User: The target is a PilZ domain protein from bacteria, and the binder is a 70-residue minibinder.
Target sequence: MVEKRKTGRSKKRLSLRFGTDTPSRLAFTEDVSPRGLFIKTTNLCPPGTLIQIELELPDSEPVFLEGMVRWSKKVPPQVIHLVRKSGMGIKITQFIAGEERYRRFIDELRRTP
Starting binder sequence: GPAEEFQQLIDRFLRILLEHYKKHGKSASPAVRRAAERVTDFIESVADEPDEEDLRTLRRLIRELIRKMQ

Modelled complex:
Amino acid sequence: MVEKRKTGRSKKRLSLRFGTDTPSRLAFTEDVSPRGLFIKTTNLCPPGTLIQIELELPDSEPVFLEGMVRWSKKVPPQVIHLVRKSGMGIKITQFIAGEERYRRFIDELRRTP
Amino acid sequence: GPAEEFQQLIDRFLRILLEHYKKHGKSASPAVRRAAERVTDFIESVADEPDEEDLRTLRRLIRELIRKMQ
């Protein structure tokens, strides 16, 4: 296998809310890393937009963070059978609350004893 | 920069899929489906800051998809 995920991403489905002012729009992520996440949503923001994110973690308090949209993927309806969902790639720019919880969660997902 | 080019490659990928749809409708071989999934999975794994290695990888995966569509 020659594919390499540069950031060592772990696949885990998490609920979140996001928005430009307050994190009001519900969405999901299935790809999280120490420095970024992919948000599955049809409510796309342009690259360069700063968004507020409330990320739900299993069995712990939410993480509140700010991220910057680095790219967006708007999937035409005609090809949804090949590319399941629209979404945005987010670079984490600031943790508002819960950074240690987030880092611990990511570390546990990536653990390879 | 690399992020802008990464976005351009995403747009190209989606256009390639639209052209396939125009020729074949929703019918796609298992090889095409797997190649499209590999492109999608890679794109979604690059959330933080795309770099030159990511561009090279994405270009390669798109070329492999095109080859399966031949």
The structures here are modelled, and every effect on binding comes from a computed interface score, not from an experiment. The first mutant is L14I/S45D/D48E: a reshaped aliphatic in helix 1, a new acid at the end of helix 2, and a longer acid in the loop that follows. Does L14I/S45D/D48E strengthen the binding of the binder to the target?

Model: No, binding is predicted to get weaker, so the starting design remains the incumbent. I14 still rests on target P76, as L14 does. E48 stays against target R35 and adds a salt bridge to it. D45 keeps its contact with target R5, but its backbone hydrogen bond moves from target R9 to T7, and its new negative charge sits near target D31. That repulsion may be part of the cost. Binder R60 also loses its salt bridge with target E3. With the mutations made together, none can be blamed alone.

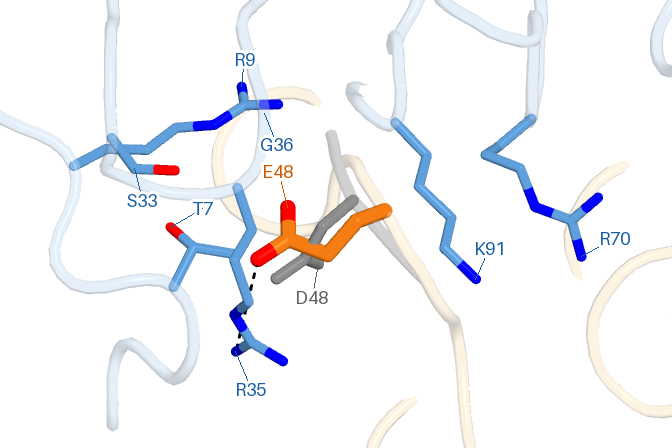
D48E, with the old side chain gray, the new one orange and the target's residues, including R35 and R9, blue. The close-ups each come from a single predicted structure, whose polar contacts are dashed; a bond that most other predictions lack is treated as absent in the text.

User: Next is A47L, which puts a much larger hydrophobic side chain in the loop between helices 2 and 3. Tag the A47L variant with one of: better, worse, tie.

Model: Better, by prediction, and A47L is carried forward into the incumbent. A47 touches target G36, L37 and G89. L47 reaches a wider patch: R9, D31, V32, G36, L37 and F38. The likely reason is size, since leucine can cover hydrophobic surface that alanine is too small to reach. In helix 1, Q7 shifts from target W71 to P47.

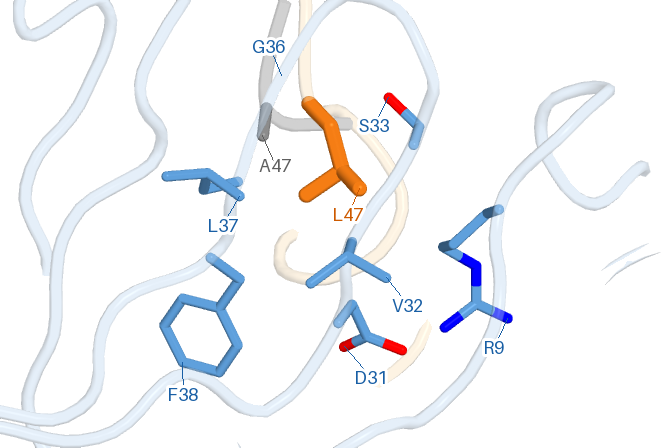
A47L beside target residues D31, V32, L37 and F38.

User: Now L47M, trading the branched leucine for a flexible, unbranched methionine. Does the L47M variant enhance binding of the binder to the target?

Model: No, it is predicted to reduce binding, and the incumbent keeps L47. The contacts don't explain this. M47 holds every neighbor that L47 has, adds target S33, and gains a hydrogen bond between its own backbone and that of target I90. A longer contact list is evidently no guarantee of a better predicted interface.

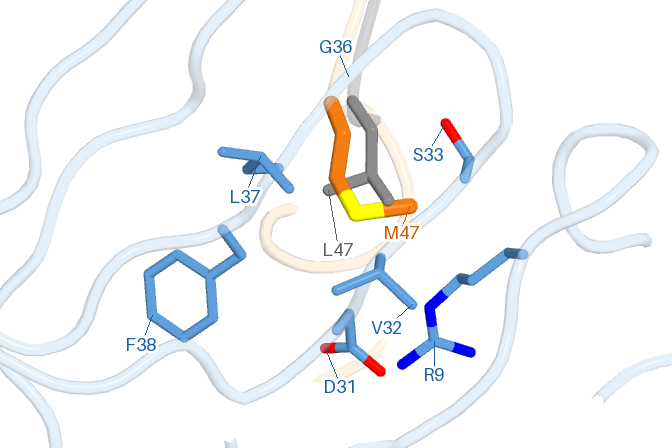
L47M beside target residues D31, V32, S33, L37 and F38.

User: F6L/L47A/R60L replaces an aromatic with an aliphatic in helix 1, returns position 47 to alanine, and removes a positive charge from helix 3. Does F6L/L47A/R60L leave binding unchanged?

Model: No, predicted binding goes down, and by a large margin, so the incumbent stands. L6 still touches target W71, but without an aromatic ring. A47 retreats to target L37 and F38, giving up R9, D31, V32 and G36. L60 has no steady partner, whereas R60 forms a salt bridge with target E3. Elsewhere, E44 no longer packs against target K73, and D54 loses its salt bridge with target K6. The earlier A47L mutant suggests that shrinking position 47 accounts for some of the loss; the shares of F6L and R60L can't be separated.

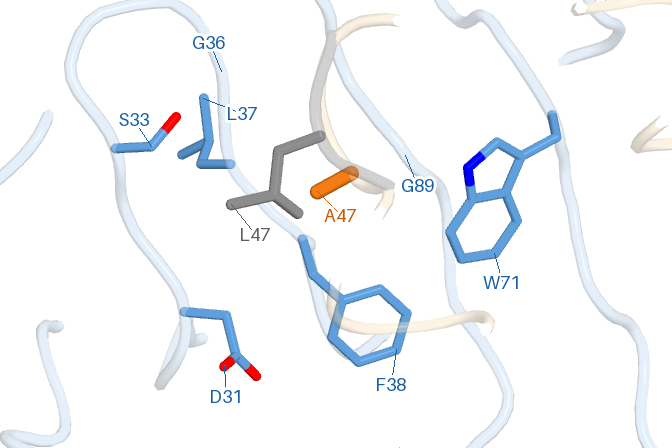
L47A beside target residues L37, F38 and G89.

User: E44D shortens an acidic side chain near the end of helix 2 while keeping its charge. Does E44D strengthen the binding of the binder to the target?

Model: No, binding is predicted to stay about the same, and the incumbent keeps E44. E44 packs against target F38 and K73 and forms a salt bridge with K73. D44 gives up the packing on K73 but keeps the salt bridge and adds one to target K85. Keeping the negative charge among these lysines probably matters more than the side chain's length.

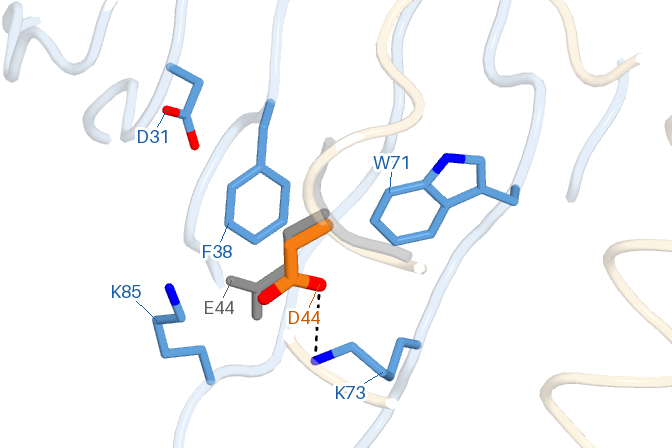
E44D beside target residues F38, K73 and K85.

User: A3E adds a negative charge near the start of helix 1. Tag the A3E variant with one of: better, worse, tie.

Model: Worse, by prediction, so A3 stays. A3 makes only marginal contact with target R70, while E3 forms a salt bridge with it, and binder E49 now packs against that arginine too. On paper this is a gain, and the contacts don't show what offsets it. A new salt bridge need not improve the predicted result.

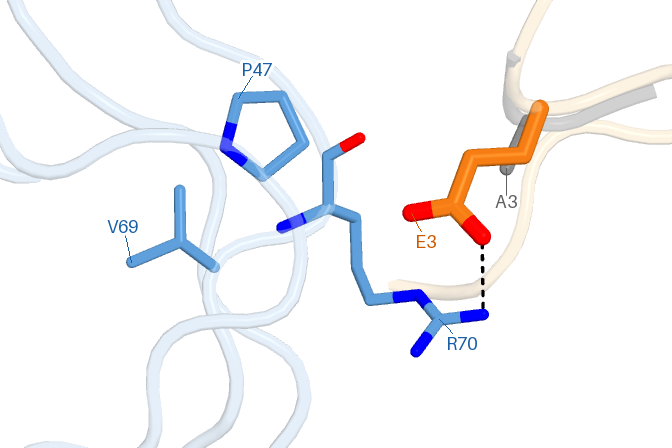
A3E beside target residues P47, V69 and R70.

User: T40S trims a methyl group from a side chain in the middle of helix 2 but keeps the hydroxyl. Does the T40S variant enhance binding of the binder to the target?

Model: Yes, it is predicted to enhance binding, and T40S joins A47L in the incumbent. T40 only grazes target K73 and V83. S40 makes a hydrogen bond to K73 and packs against V83. Serine's smaller size may let its hydroxyl settle beside the lysine, where the bulkier threonine makes no such bond.

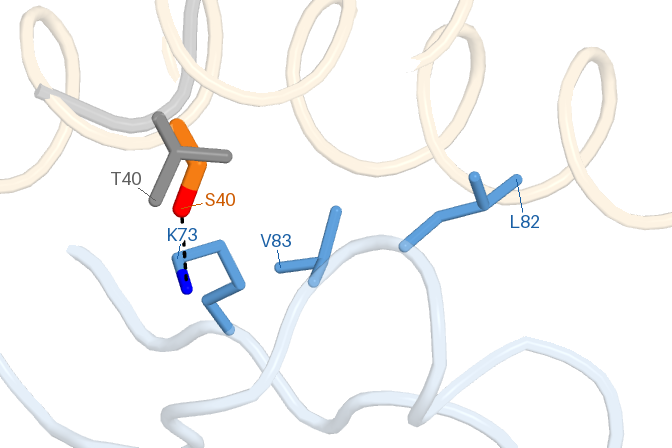
T40S beside target residues K73, L82 and V83.

User: Y21H, toward the end of helix 1, swaps a phenol ring for a smaller, more polar one. Does Y21H leave binding unchanged?

Model: Yes, it is predicted to be about unchanged, and the incumbent keeps Y21. Y21 packs against target Q78. H21 does the same and adds a side-chain hydrogen bond to Q78's backbone. Both are aromatic rings able to lie against the glutamine, which may be why they come out level.

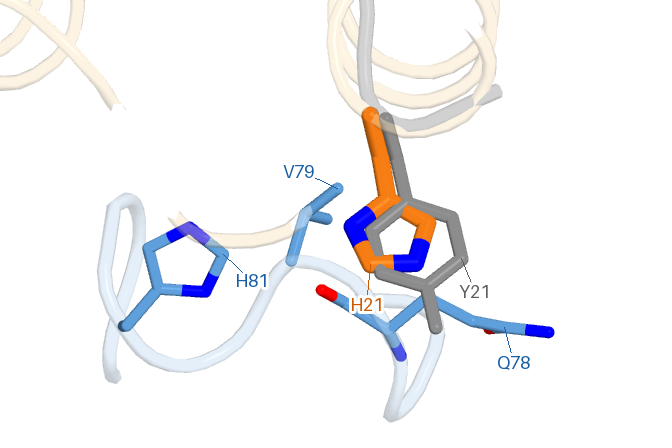
Y21H beside target residues Q78, V79 and H81.

User: E44D comes up again, this time on an incumbent that carries S40. Does E44D strengthen the binding of the binder to the target now?

Model: No, binding is again predicted to stay about the same, and E44 remains. In this incumbent E44 already forms salt bridges with both target K73 and K85 and packs against both, as well as against F38. D44 keeps the salt bridges and the contact with F38 but loses the packing on the lysines. As before, the retained charge probably explains the even result.

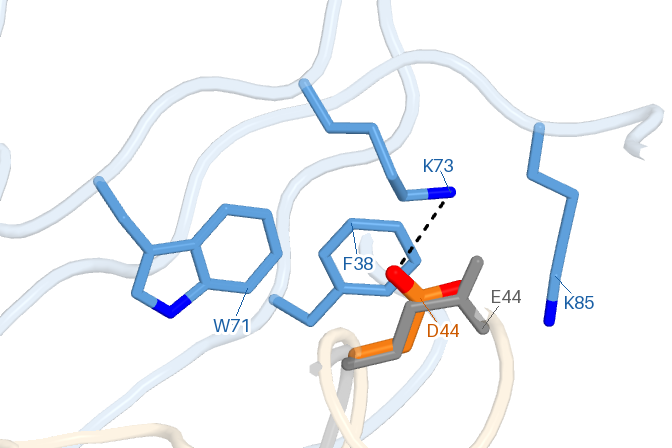
E44D, on the incumbent carrying S40, beside target residues F38, K73 and K85.

User: K26L replaces a charged side chain with a hydrophobic one in the loop between helices 1 and 2. Tag the K26L variant with one of: better, worse, tie.

Model: Tie, by prediction, and K26 stays. Either side chain packs against target H81, and with L26 in place the nearby L18 also touches target V79. K26 has no salt bridge to lose, so its positive charge probably contributes little here.

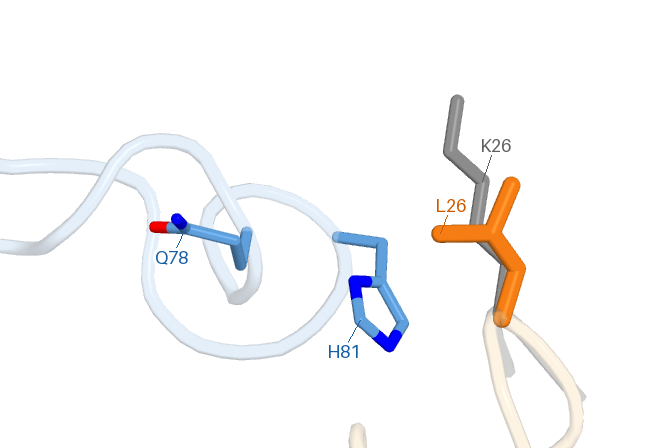
K26L beside target residues Q78 and H81.

User: H24N/E44D/L47S changes one polar residue for another at the end of helix 1, shortens the acid at 44, and puts a small polar residue at 47 in place of leucine. Does the H24N/E44D/L47S variant enhance binding of the binder to the target?

Model: Yes, it is predicted to enhance binding, and all three mutations enter the incumbent, which now has N24, S40, D44 and S47. S47 gives up L47's contacts with target R9, G36 and F38. In return it hydrogen-bonds to target D31, and its backbone bonds to S33 and to the backbone of L37. That polar network may make up for the lost hydrophobic cover. D44 keeps its salt bridges with target K73 and K85, and neither H24 nor N24 has a steady partner. Around them, Q7 regains W71, F42 reaches E3 and V46 reaches R9, while D48 loses R35 and E49 loses its salt bridge with K91. E44D alone is level both times it is tried, so it is an unlikely sole source of the gain, but H24N and L47S aren't separated.

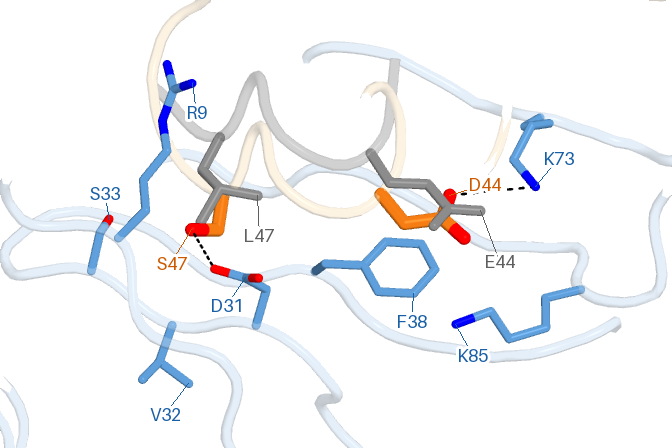
L47S and E44D beside target residues D31, V32, S33, F38, K73 and K85.

User: T57S makes a side chain in helix 3 smaller while keeping its hydroxyl. Does T57S leave binding unchanged?

Model: Yes, it is predicted to be about unchanged, so T57 stays. T57 packs against target E3, and S57 makes a hydrogen bond to it instead. One modest contact replaces another at the same residue, which fits a level result.

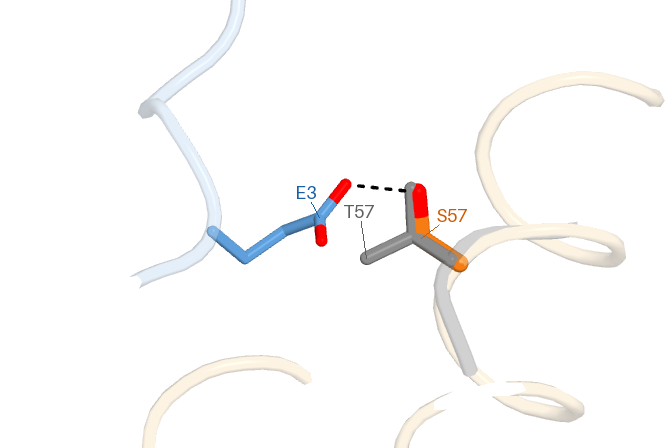
T57S beside target residue E3.

User: S47V returns a hydrophobic side chain to position 47, this time a branched one smaller than leucine. Does S47V strengthen the binding of the binder to the target?

Model: No, binding is predicted to stay about the same, and the incumbent keeps S47. V47 loses the hydrogen bonds to target D31, S33 and L37 but packs across R9, D31, V32, S33, G36, L37 and F38. Binder D48 drops its packing on R9 and S33. Hydrophobic cover seems to trade evenly with polar bonding here, so the serine's hydroxyl isn't indispensable.

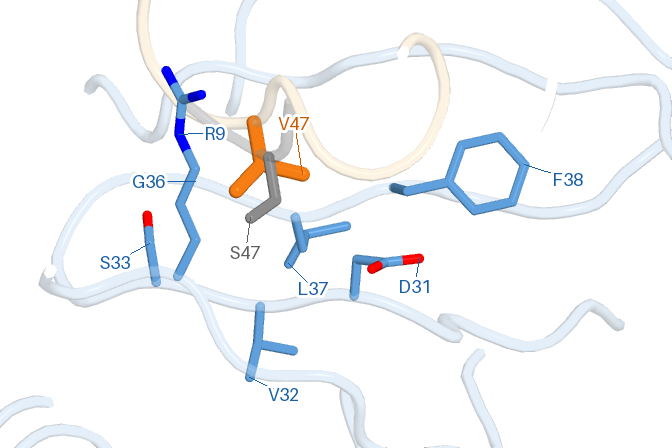
S47V beside target residues R9, D31, V32, L37 and F38.

User: F6I/Y21F/A36I replaces an aromatic with an aliphatic at one end of helix 1, removes a hydroxyl near the other end, and enlarges a small residue in helix 2. Tag the F6I/Y21F/A36I variant with one of: better, worse, tie.

Model: Worse, by prediction, and none of the three is kept. I6 still touches target W71 and F21 still packs against Q78, while I36 turns A36's faint contact with L82 and V83 into firm packing on L82. Nearby, L14 gains target K73, but L17 loses V83 and D44 loses its salt bridge with K85. Losing the aromatic ring beside W71 may hurt, but the mutations come together, so that remains a guess.

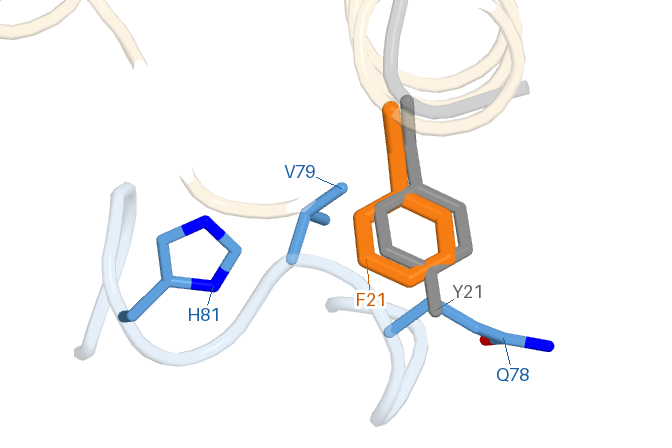
Y21F beside target residues Q78, V79 and H81.

User: L17M puts a more flexible hydrophobic side chain in the middle of helix 1. Does the L17M variant enhance binding of the binder to the target?

Model: No, binding is predicted to be essentially unaltered, and L17 stays. L17 packs against target V79 and V83; M17 keeps both and adds L82. Binder A28 also gains L82, and K26's backbone bonds to H81, but S40 loses its packing on V83. Both side chains are hydrophobic and similar in size, which suits this greasy patch equally well.

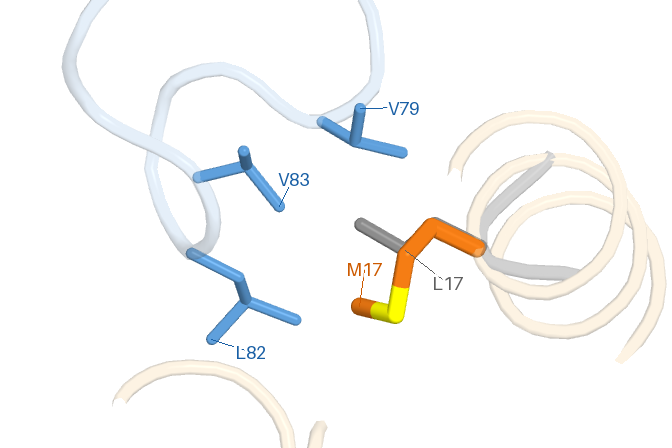
L17M beside target residues V79, L82 and V83.

User: L17I tries a branched aliphatic at the same place. Does L17I leave binding unchanged?

Model: Yes, it is predicted to be about unchanged, and the incumbent still has L17. I17, like M17, touches target V79, L82 and V83. Y21 gains V79 and A28 gains L82, while L14 and L18 both lose P76 and S40 loses V83. The patch seems to accept any of these hydrophobic shapes, with small gains and losses around them.

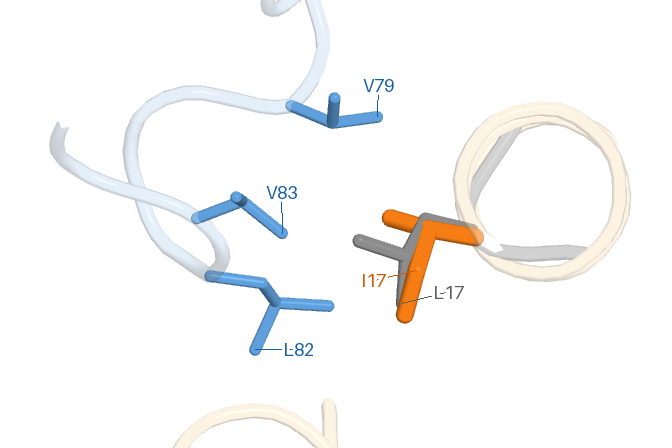
L17I beside target residues V79, L82 and V83.

User: R38K keeps the positive charge in helix 2 but changes the group that carries it. Does R38K strengthen the binding of the binder to the target?

Model: No, binding is predicted to stay about the same, and R38 is retained. R38's side chain hydrogen-bonds to the backbone of target M1, while K38 only brushes that residue. Losing the bond costs little in the prediction, so this contact at the edge of the target chain probably carries little weight.

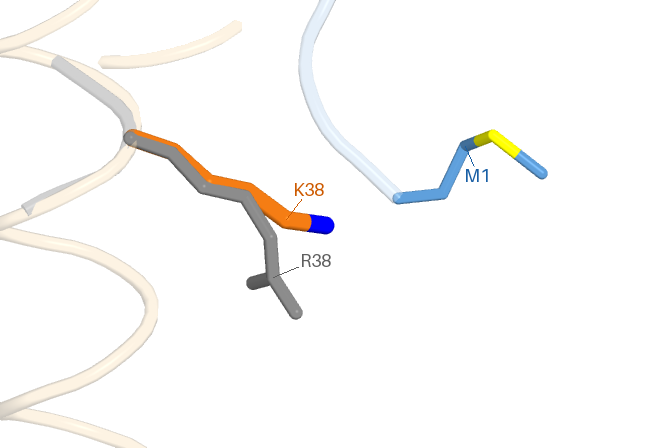
R38K beside target residue M1.

User: Which design is the overall best, and how does it compare with the start?

Model: It is the incumbent from H24N/E44D/L47S, which also carries the earlier T40S. Relative to the start, it has H24N, T40S, E44D and A47S, and it is predicted to bind far better.
Final binder sequence: GPAEEFQQLIDRFLRILLEHYKKNGKSASPAVRRAAERVSDFIDSVSDEPDEEDLRTLRRLIRELIRKMQ

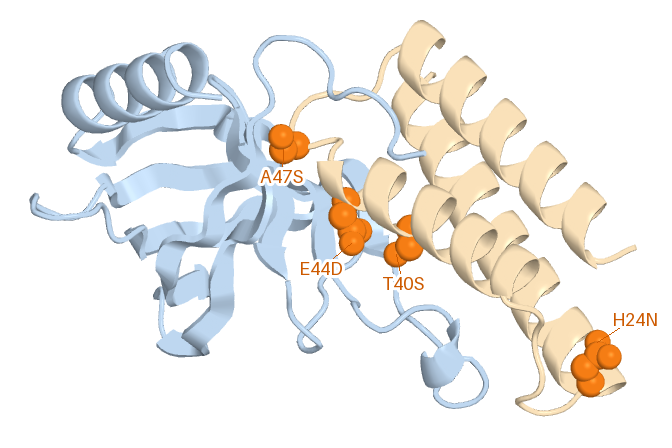
The whole final complex, with the target pale blue, the binder pale orange, and the side chains that differ from the start shown as orange spheres.

User: So what does this target want from a binder?

Model: The predictions favor a hydrophobic helix 1 with an aromatic at its start. F6 and I10, joined by I43 from helix 2, gather at target W71; both mutants that replace F6 with an aliphatic do worse, though always alongside other mutations. Further along, position 17 needs a hydrophobic side chain against V79 and V83, and leucine, methionine and isoleucine serve about equally. Position 21 accepts tyrosine or histidine against Q78.

Helix 2 and the loop after it meet a basic surface. An acid at 44 suits K73 and K85, and aspartate and glutamate are level there. In the final model, E49, D51, E53 and D54 pair with R70, K6 and R9, though none of these acids is tested by mutation. Position 40 favors a small hydroxyl side chain, with serine ahead of threonine beside K73.

Position 47 is the most sensitive to choice. Leucine beats alanine and methionine; serine arrives in a combination that beats leucine, and valine then matches serine. It seems to need either good hydrophobic cover or hydrogen bonds around D31.

What to avoid is less certain: an acid at 45 near D31, an extra acid at 3, and loss of the positive charge at 60 that pairs with E3. Only the change at 3 is tested alone. The broader lesson is that added contacts don't ensure a better prediction, as L47M and A3E both show.